Biochemist: The target is an unannotated protein from Actinomycetota, possibly just one domain of it: MDDNGYLAITDRIKDMFIVGGFNAYPAEIENALLTHPSVAQVAVVGQPDDRLGEVGHAFVVLRTEQTVSEQELIEWSRQCMANYKVPRHVTFVDLLPLNASGKVLKYELRARTLG

The starting antibody Fv, numbered sequentially along each chain, is: VH: EVQLVESGGGLVQPGGSLRLSCAASGFTFSNYYMNWVRQAPGKGLEWVGEIETKSDGSTTHYAESVKGRFTISRDDSKNSLYLQMNSLKTEDTAVYYCARTDGDAETDDYPPTGLDPWGQGTTVTVSS VL: DIVMTQTPLSLSVTPGQPASISCKSSQSLVSFSGFDRLNWVLQKPGQSPQRLIYEASNRSSGVPDRFSGSGSGTDFTLKISRVEAEDVGVYYCMQNEGLPTFGQGTKLEIK

This is the structural model for those sequences.
């Protein structure tokens, strides 16, 4: 497939990561997490994991005056998505790193998971 | 060898139009953000604008000095970057360079590391 | 826009002597991931610009080790330990934390 095709094999690596042999799609996980009443913004990236190859890491901006713990959000996620899609890590941030177009800079998020 | 070669410069009168091209080779052009940078005679470098990859929407960003007058486009099938310059002013007289944002935008690796490589430049003179 | 200020704007150096160029930004260049988004670019006479240093201190491939970058946040320095004739040109700092902007340039000449 070429520049205009769906499912091109070279289509963006940042649109998918692999958890124990299963394809995980950040957009799907992000959309589910956005349904949580405390979540204002979220971005999900894959993070290296010794056992599974990769696991999900969610960077979350909470709505004003809202609180939820990492553990609470992970447990909530287990109720609404398959186990391999559930983020194994959640980091709460004041704001997501954006480019001038307002697009999340996922390479900034991934670099933070390695540090 | 990674190369960028600009063309299309020349003499044009104020209010005129000119289209610059940049031919890329030696890398997967469609994976990289591309930039135009200019240098007026005897002056420093000024970033003109960028274009993102097709997978990121081919979104463009411009310096305020050229916004509304200049349009950046790309043709990935020809490995080519373009700058359409309209309503040209004498202040637009410069050598125009294309430059690659050094970081494959389709990978999960580290953030882009500036502009590398640069082309040889093409000269635009806006004079009556 | 992030304003980049270089000092000095001109530098005349005897071959073999060190040189130092300062670059200051109007706001922090530290990215979300903790990297300083500061680059040094050299334009030799009659040539196009070429990247020397990225992320404040990393030399690009082929750049001699007499060039070193340092600093963090808003204050950055390029040092040349022993200036050679081939080092003449204009040195620019450039930030890429936001939309790219350049310092005014520092012209290095040989005495």

Structural biologist: All structures and binding outcomes here are computed predictions, not measurements.

Biochemist: Does VH E106V + VL F32Q improve predicted binding?

Structural biologist: No, it is a large predicted regression, with no reliable pose. VH Glu106 only grazes the target, whereas VL Phe32 in CDR-L1 nestles against target Phe59, Val93, Pro97, Glu108, Leu109 and Arg112. Polar glutamine probably suits that largely hydrophobic patch poorly, though this mutant cannot separate the edits.

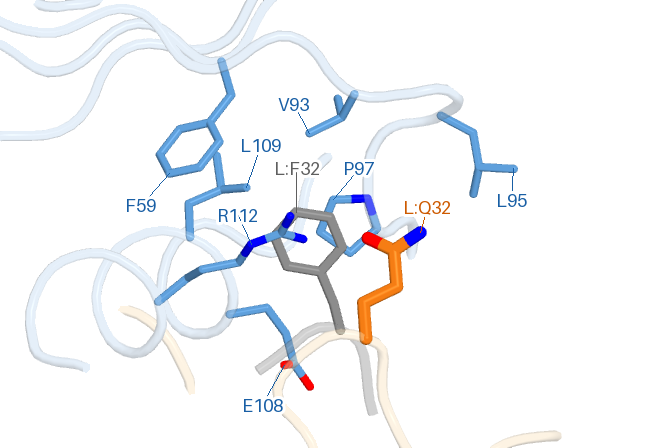
VL F32Q laid onto the baseline pose, with the old side chain gray, the new one orange, and target residues including Phe59, Val93 and Leu109 blue. Dashes in these pictures mark polar contacts in a single prediction; the text follows the consensus of the predictions, so the two can differ.

Biochemist: Does VH T101D make it a weaker binder?

Structural biologist: It is predicted to be stronger, in fact, and becomes the baseline. Neither residue at this CDR-H3 position steadily contacts the target. Elsewhere, VH Tyr33 gains a hydrogen bond to target Asn99, while VH Ala105 loses its backbone bond to target Lys14 and VL Ser33 leaves target Ala111. The benefit may be indirect, through loop shape.

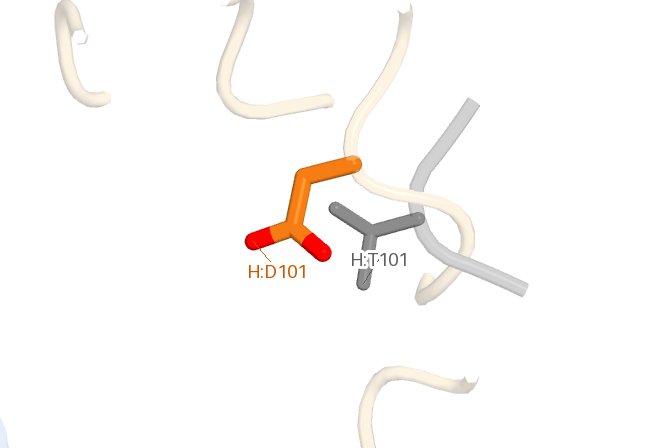
VH T101D, with no target residue close enough to draw.

Biochemist: Relative to that baseline, is VH P112R + VL S31K tighter or looser?

Structural biologist: Far looser in the prediction, with no trustworthy placement. In the baseline, VH Pro112 rests against target Tyr107, and VL Ser31 hydrogen-bonds to target Glu108. Long cationic side chains may not fit there, but either edit could be responsible.

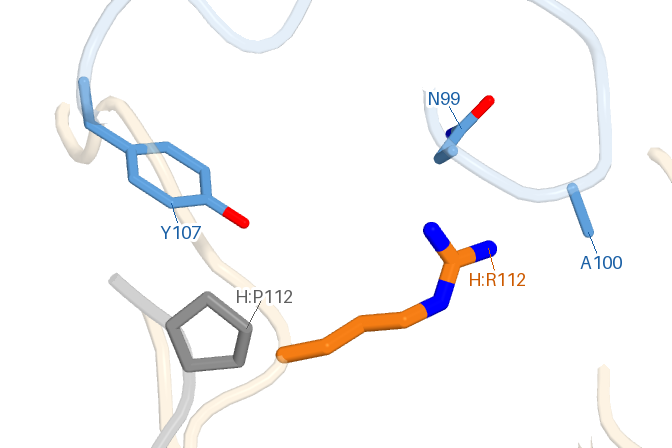
VH P112R laid onto the baseline pose, near target Asn99, Ala100 and Tyr107.

Biochemist: Does VH E106Y + VL R37K do anything to binding at all?

Structural biologist: Not really; it is predicted to be neutral, so the baseline stays. VH Glu106's salt bridge, packing and backbone bond with target Arg12 disappear, as does VL Arg37's salt bridge to target Glu108. New backbone bonds, from VH Ala105 to target Lys14 and VL Phe32 to target Glu108, may compensate.

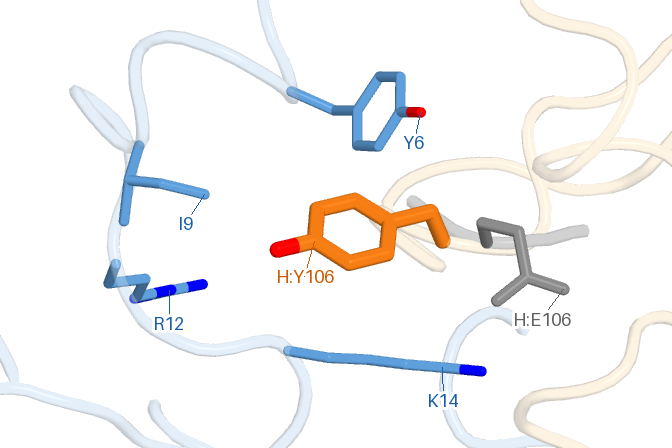
VH E106Y beside target Arg12 and Lys14.

Biochemist: Is VH D109E an improvement?

Structural biologist: No, modelled binding is neither better nor worse. The aspartate forms a salt bridge with target Arg110, while the longer glutamate merely brushes that residue and target Tyr107. The bridge seems dispensable.

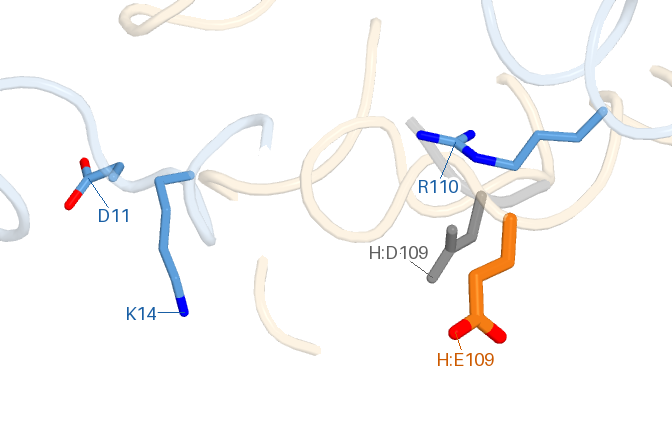
VH D109E with target Asp11, Lys14 and Arg110.

Biochemist: Does VL F32R weaken the binder?

Structural biologist: Yes, it is predicted to be much weaker, without a dependable pose. This lone edit removes the ring lying against target Phe59, Val93, Pro97 and Leu109. Burying a charge among those nonpolar groups is probably costly, even with target Glu108 nearby.

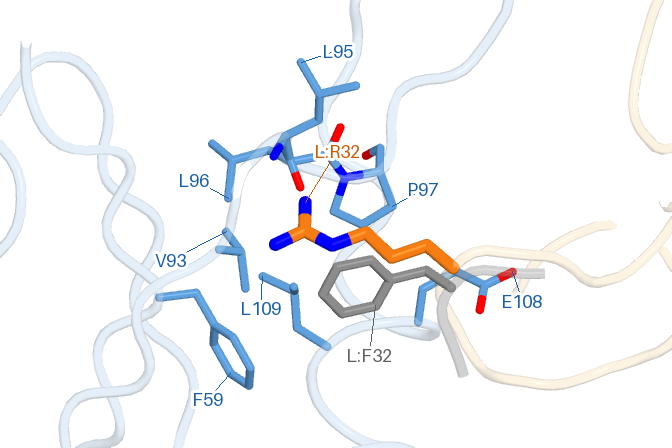
VL F32R laid onto the baseline pose, among target Phe59, Val93, Pro97 and Leu109.

Biochemist: Is VH A105E + VH D109W tighter or looser than the baseline?

Structural biologist: Looser, as computed. VH position 105 hardly reaches the target with either side chain. Tryptophan trades the salt bridge to target Arg110 for packing, and VL Ser33 regains target Ala111. Since VH D109E loses that bridge harmlessly, bulk or the added glutamate may matter, but the contacts don't settle it.

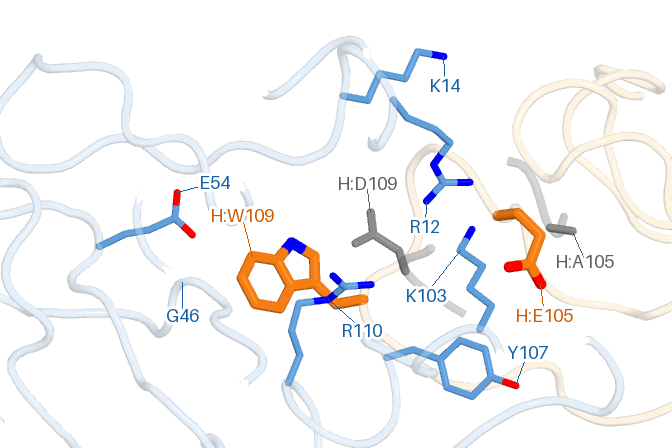
VH A105E + VH D109W, with target Arg12, Lys103, Tyr107 and Arg110.

Biochemist: Does VL S33R affect binding?

Structural biologist: Yes, it greatly weakens predicted binding, leaving the placement uncertain. The serine sits against target Glu108, hydrogen-bonding through both backbone and side chain. Arginine offers a complementary charge but is probably too large for this close fit.

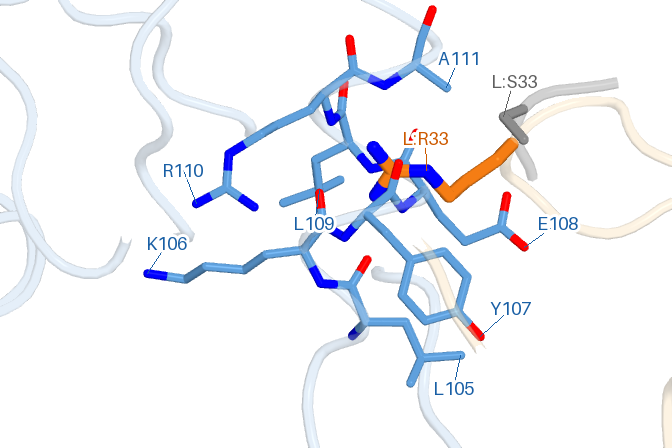
VL S33R laid onto the baseline pose, beside target Tyr107, Glu108 and Ala111.

Biochemist: Does VH E52D improve binding?

Structural biologist: No, the prediction is about the same. Both acids at this CDR-H2 position hydrogen-bond to target Ser101, so the shorter reach appears sufficient.

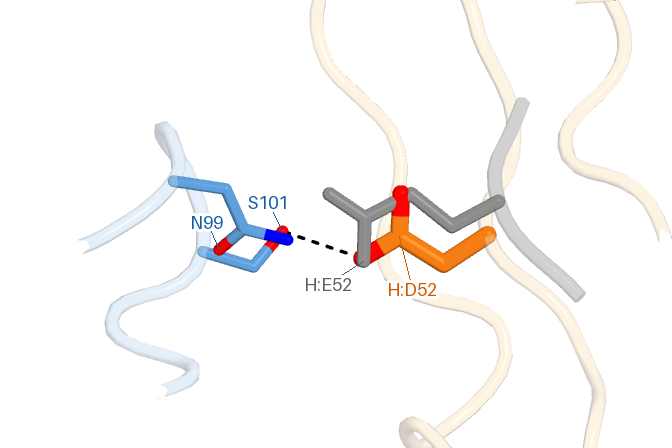
VH E52D near target Asn99 and Ser101.

Biochemist: Is the VL F32V + VL L99I mutant a weaker binder?

Structural biologist: Yes, far weaker by prediction, and no convincing complex emerges. Valine is hydrophobic but probably too small to cover the patch under VL Phe32. However, VL Leu99 in CDR-L3 touches target Ala100, so altered branching there could contribute.

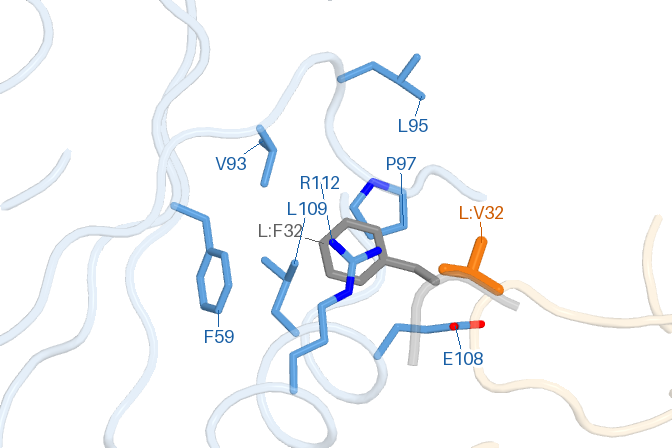
VL F32V with target Phe59, Val93, Pro97 and Leu109.

Biochemist: Against the baseline, is VH E106Q tighter or looser?

Structural biologist: Neither; expected affinity roughly matches. Neutral glutamine gives up the glutamate's salt bridge and other close contacts with target Arg12, while VH Asp108 gains a hydrogen bond to target Lys106's backbone and packing against target Tyr107. CDR-H3 again seems to find substitutes.

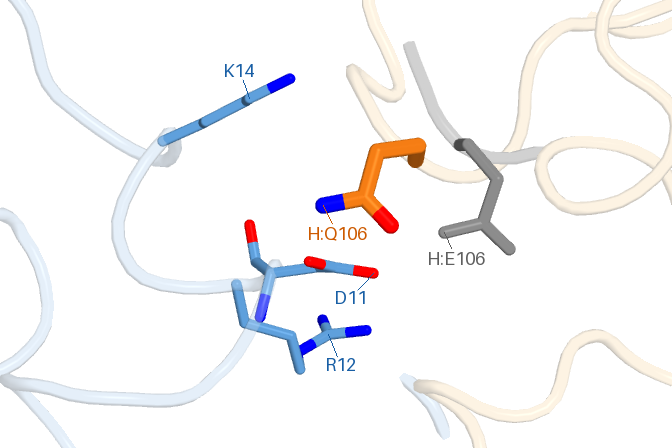
VH E106Q beside target Asp11, Arg12 and Lys14.

Biochemist: Does VH P111F + VL F35K do anything to binding?

Structural biologist: Yes, it greatly strengthens predicted binding, and both edits enter the baseline. VH Pro111 meets only target Tyr107, whereas phenylalanine extends along the helix to target Glu108 and Ala111 too. VL Phe35 skims target Ala111, and its replacement makes no lasting contact.

Elsewhere, target Lys103 gains a salt bridge from VH Glu52 and a backbone bond from VH Asp56, and VH Ala105 recovers its bond to target Lys14. Hydrogen bonds from VH Tyr33 to target Asn99 and VH Glu52 to target Ser101 go. Broader aromatic packing is a plausible cause, but neither edit appears alone.

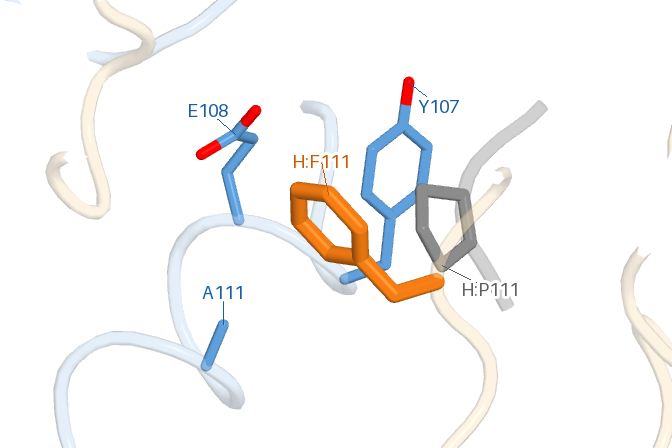
VH P111F with target Tyr107, Glu108 and Ala111.

Biochemist: Does VL S33G improve on that baseline?

Structural biologist: No, it is a large computed regression. Glycine keeps the backbone bond to target Glu108 but loses the hydroxyl's bond and the packing against target Glu108, Ala111 and Arg112. VH Phe111 also leaves target Ala111, and the new polar bonds to target Lys103 give way to packing there and contacts with target Ser101. The serine may help seat the whole interface.

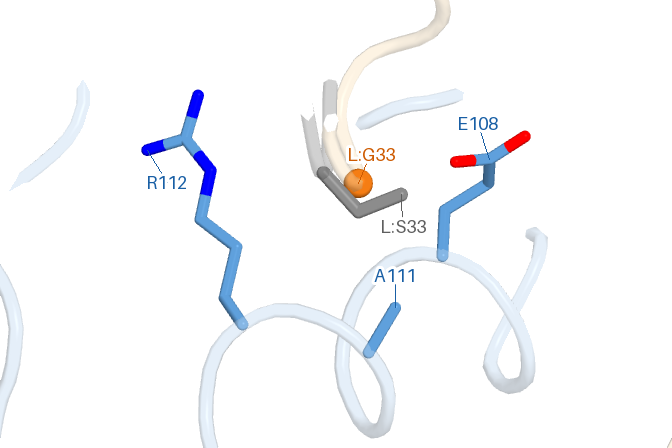
VL S33G near target Glu108, Ala111 and Arg112.

Biochemist: Does VL F32I make binding weaker?

Structural biologist: Yes, much weaker in the model, with no credible pose. The baseline ring spreads across the patch around target Phe59 and Leu109. Isoleucine is also nonpolar, so this single edit suggests that the ring's size and flat shape matter beyond hydrophobicity.

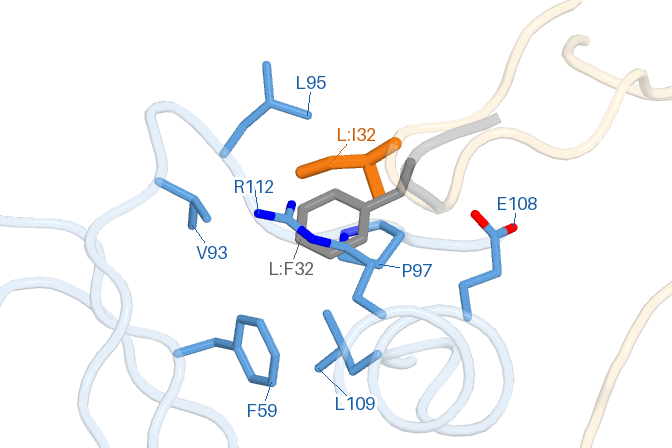
VL F32I among target Phe59, Val93, Pro97 and Leu109.

Biochemist: Is VH S55W + VH D108Q tighter or looser?

Structural biologist: Far looser, by prediction. VH Ser55 lies against target Arg12, which tryptophan only skims. VH Asp108's backbone bond to target Arg110 is replaced by glutamine bonds to the backbone of target Lys14 and Met16. Also lost are VH Asp56's salt bridge to target Arg12, VH Ala105's bond to target Lys14 and VH Tyr110's packing against target Tyr107. Either edit may displace the loops.

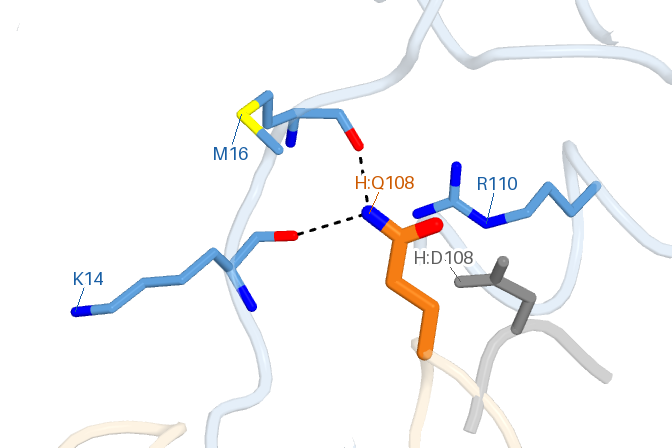
VH D108Q with target Lys14, Met16 and Arg110.

Biochemist: Which design is best overall?

Structural biologist: The one carrying VH T101D + VH P111F + VL F35K, predicted to bind far better than the start, with a confidently modelled interface: VH: EVQLVESGGGLVQPGGSLRLSCAASGFTFSNYYMNWVRQAPGKGLEWVGEIETKSDGSTTHYAESVKGRFTISRDDSKNSLYLQMNSLKTEDTAVYYCARDDGDAETDDYFPTGLDPWGQGTTVTVSS VL: DIVMTQTPLSLSVTPGQPASISCKSSQSLVSFSGKDRLNWVLQKPGQSPQRLIYEASNRSSGVPDRFSGSGSGTDFTLKISRVEAEDVGVYYCMQNEGLPTFGQGTKLEIK

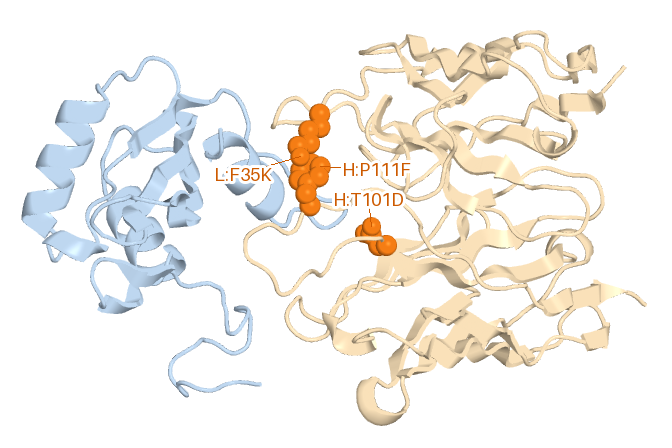
The final complex, with the target pale blue, the binder pale orange and side chains differing from the start as orange spheres.

Biochemist: What does this target want from a binder?

Structural biologist: The predictions favor phenylalanine at VL 32, covering the hydrophobic patch around target Phe59 and Leu109, and a small hydrogen-bonding serine at VL 33 against target Glu108, which VL Ser31 also engages. They favor VH Tyr110, Phe111 and Pro112 gathered around target Tyr107, although VH Phe111 shares its credit with VL Lys35. Aspartate at VH 101 appears to help indirectly. VH Glu52, Asp56 and His61 supply polar contacts to the target loop from Asn99 to Lys103, while the salt bridges from VH 106 and 109 look expendable.

The predictions disfavor arginine or a branched aliphatic residue at VL 32, and arginine or glycine at VL 33. Larger residues at VL 31 and VH 55, 105, 108 and 112, and tryptophan at VH 109, also warrant caution, though that evidence comes only from paired edits.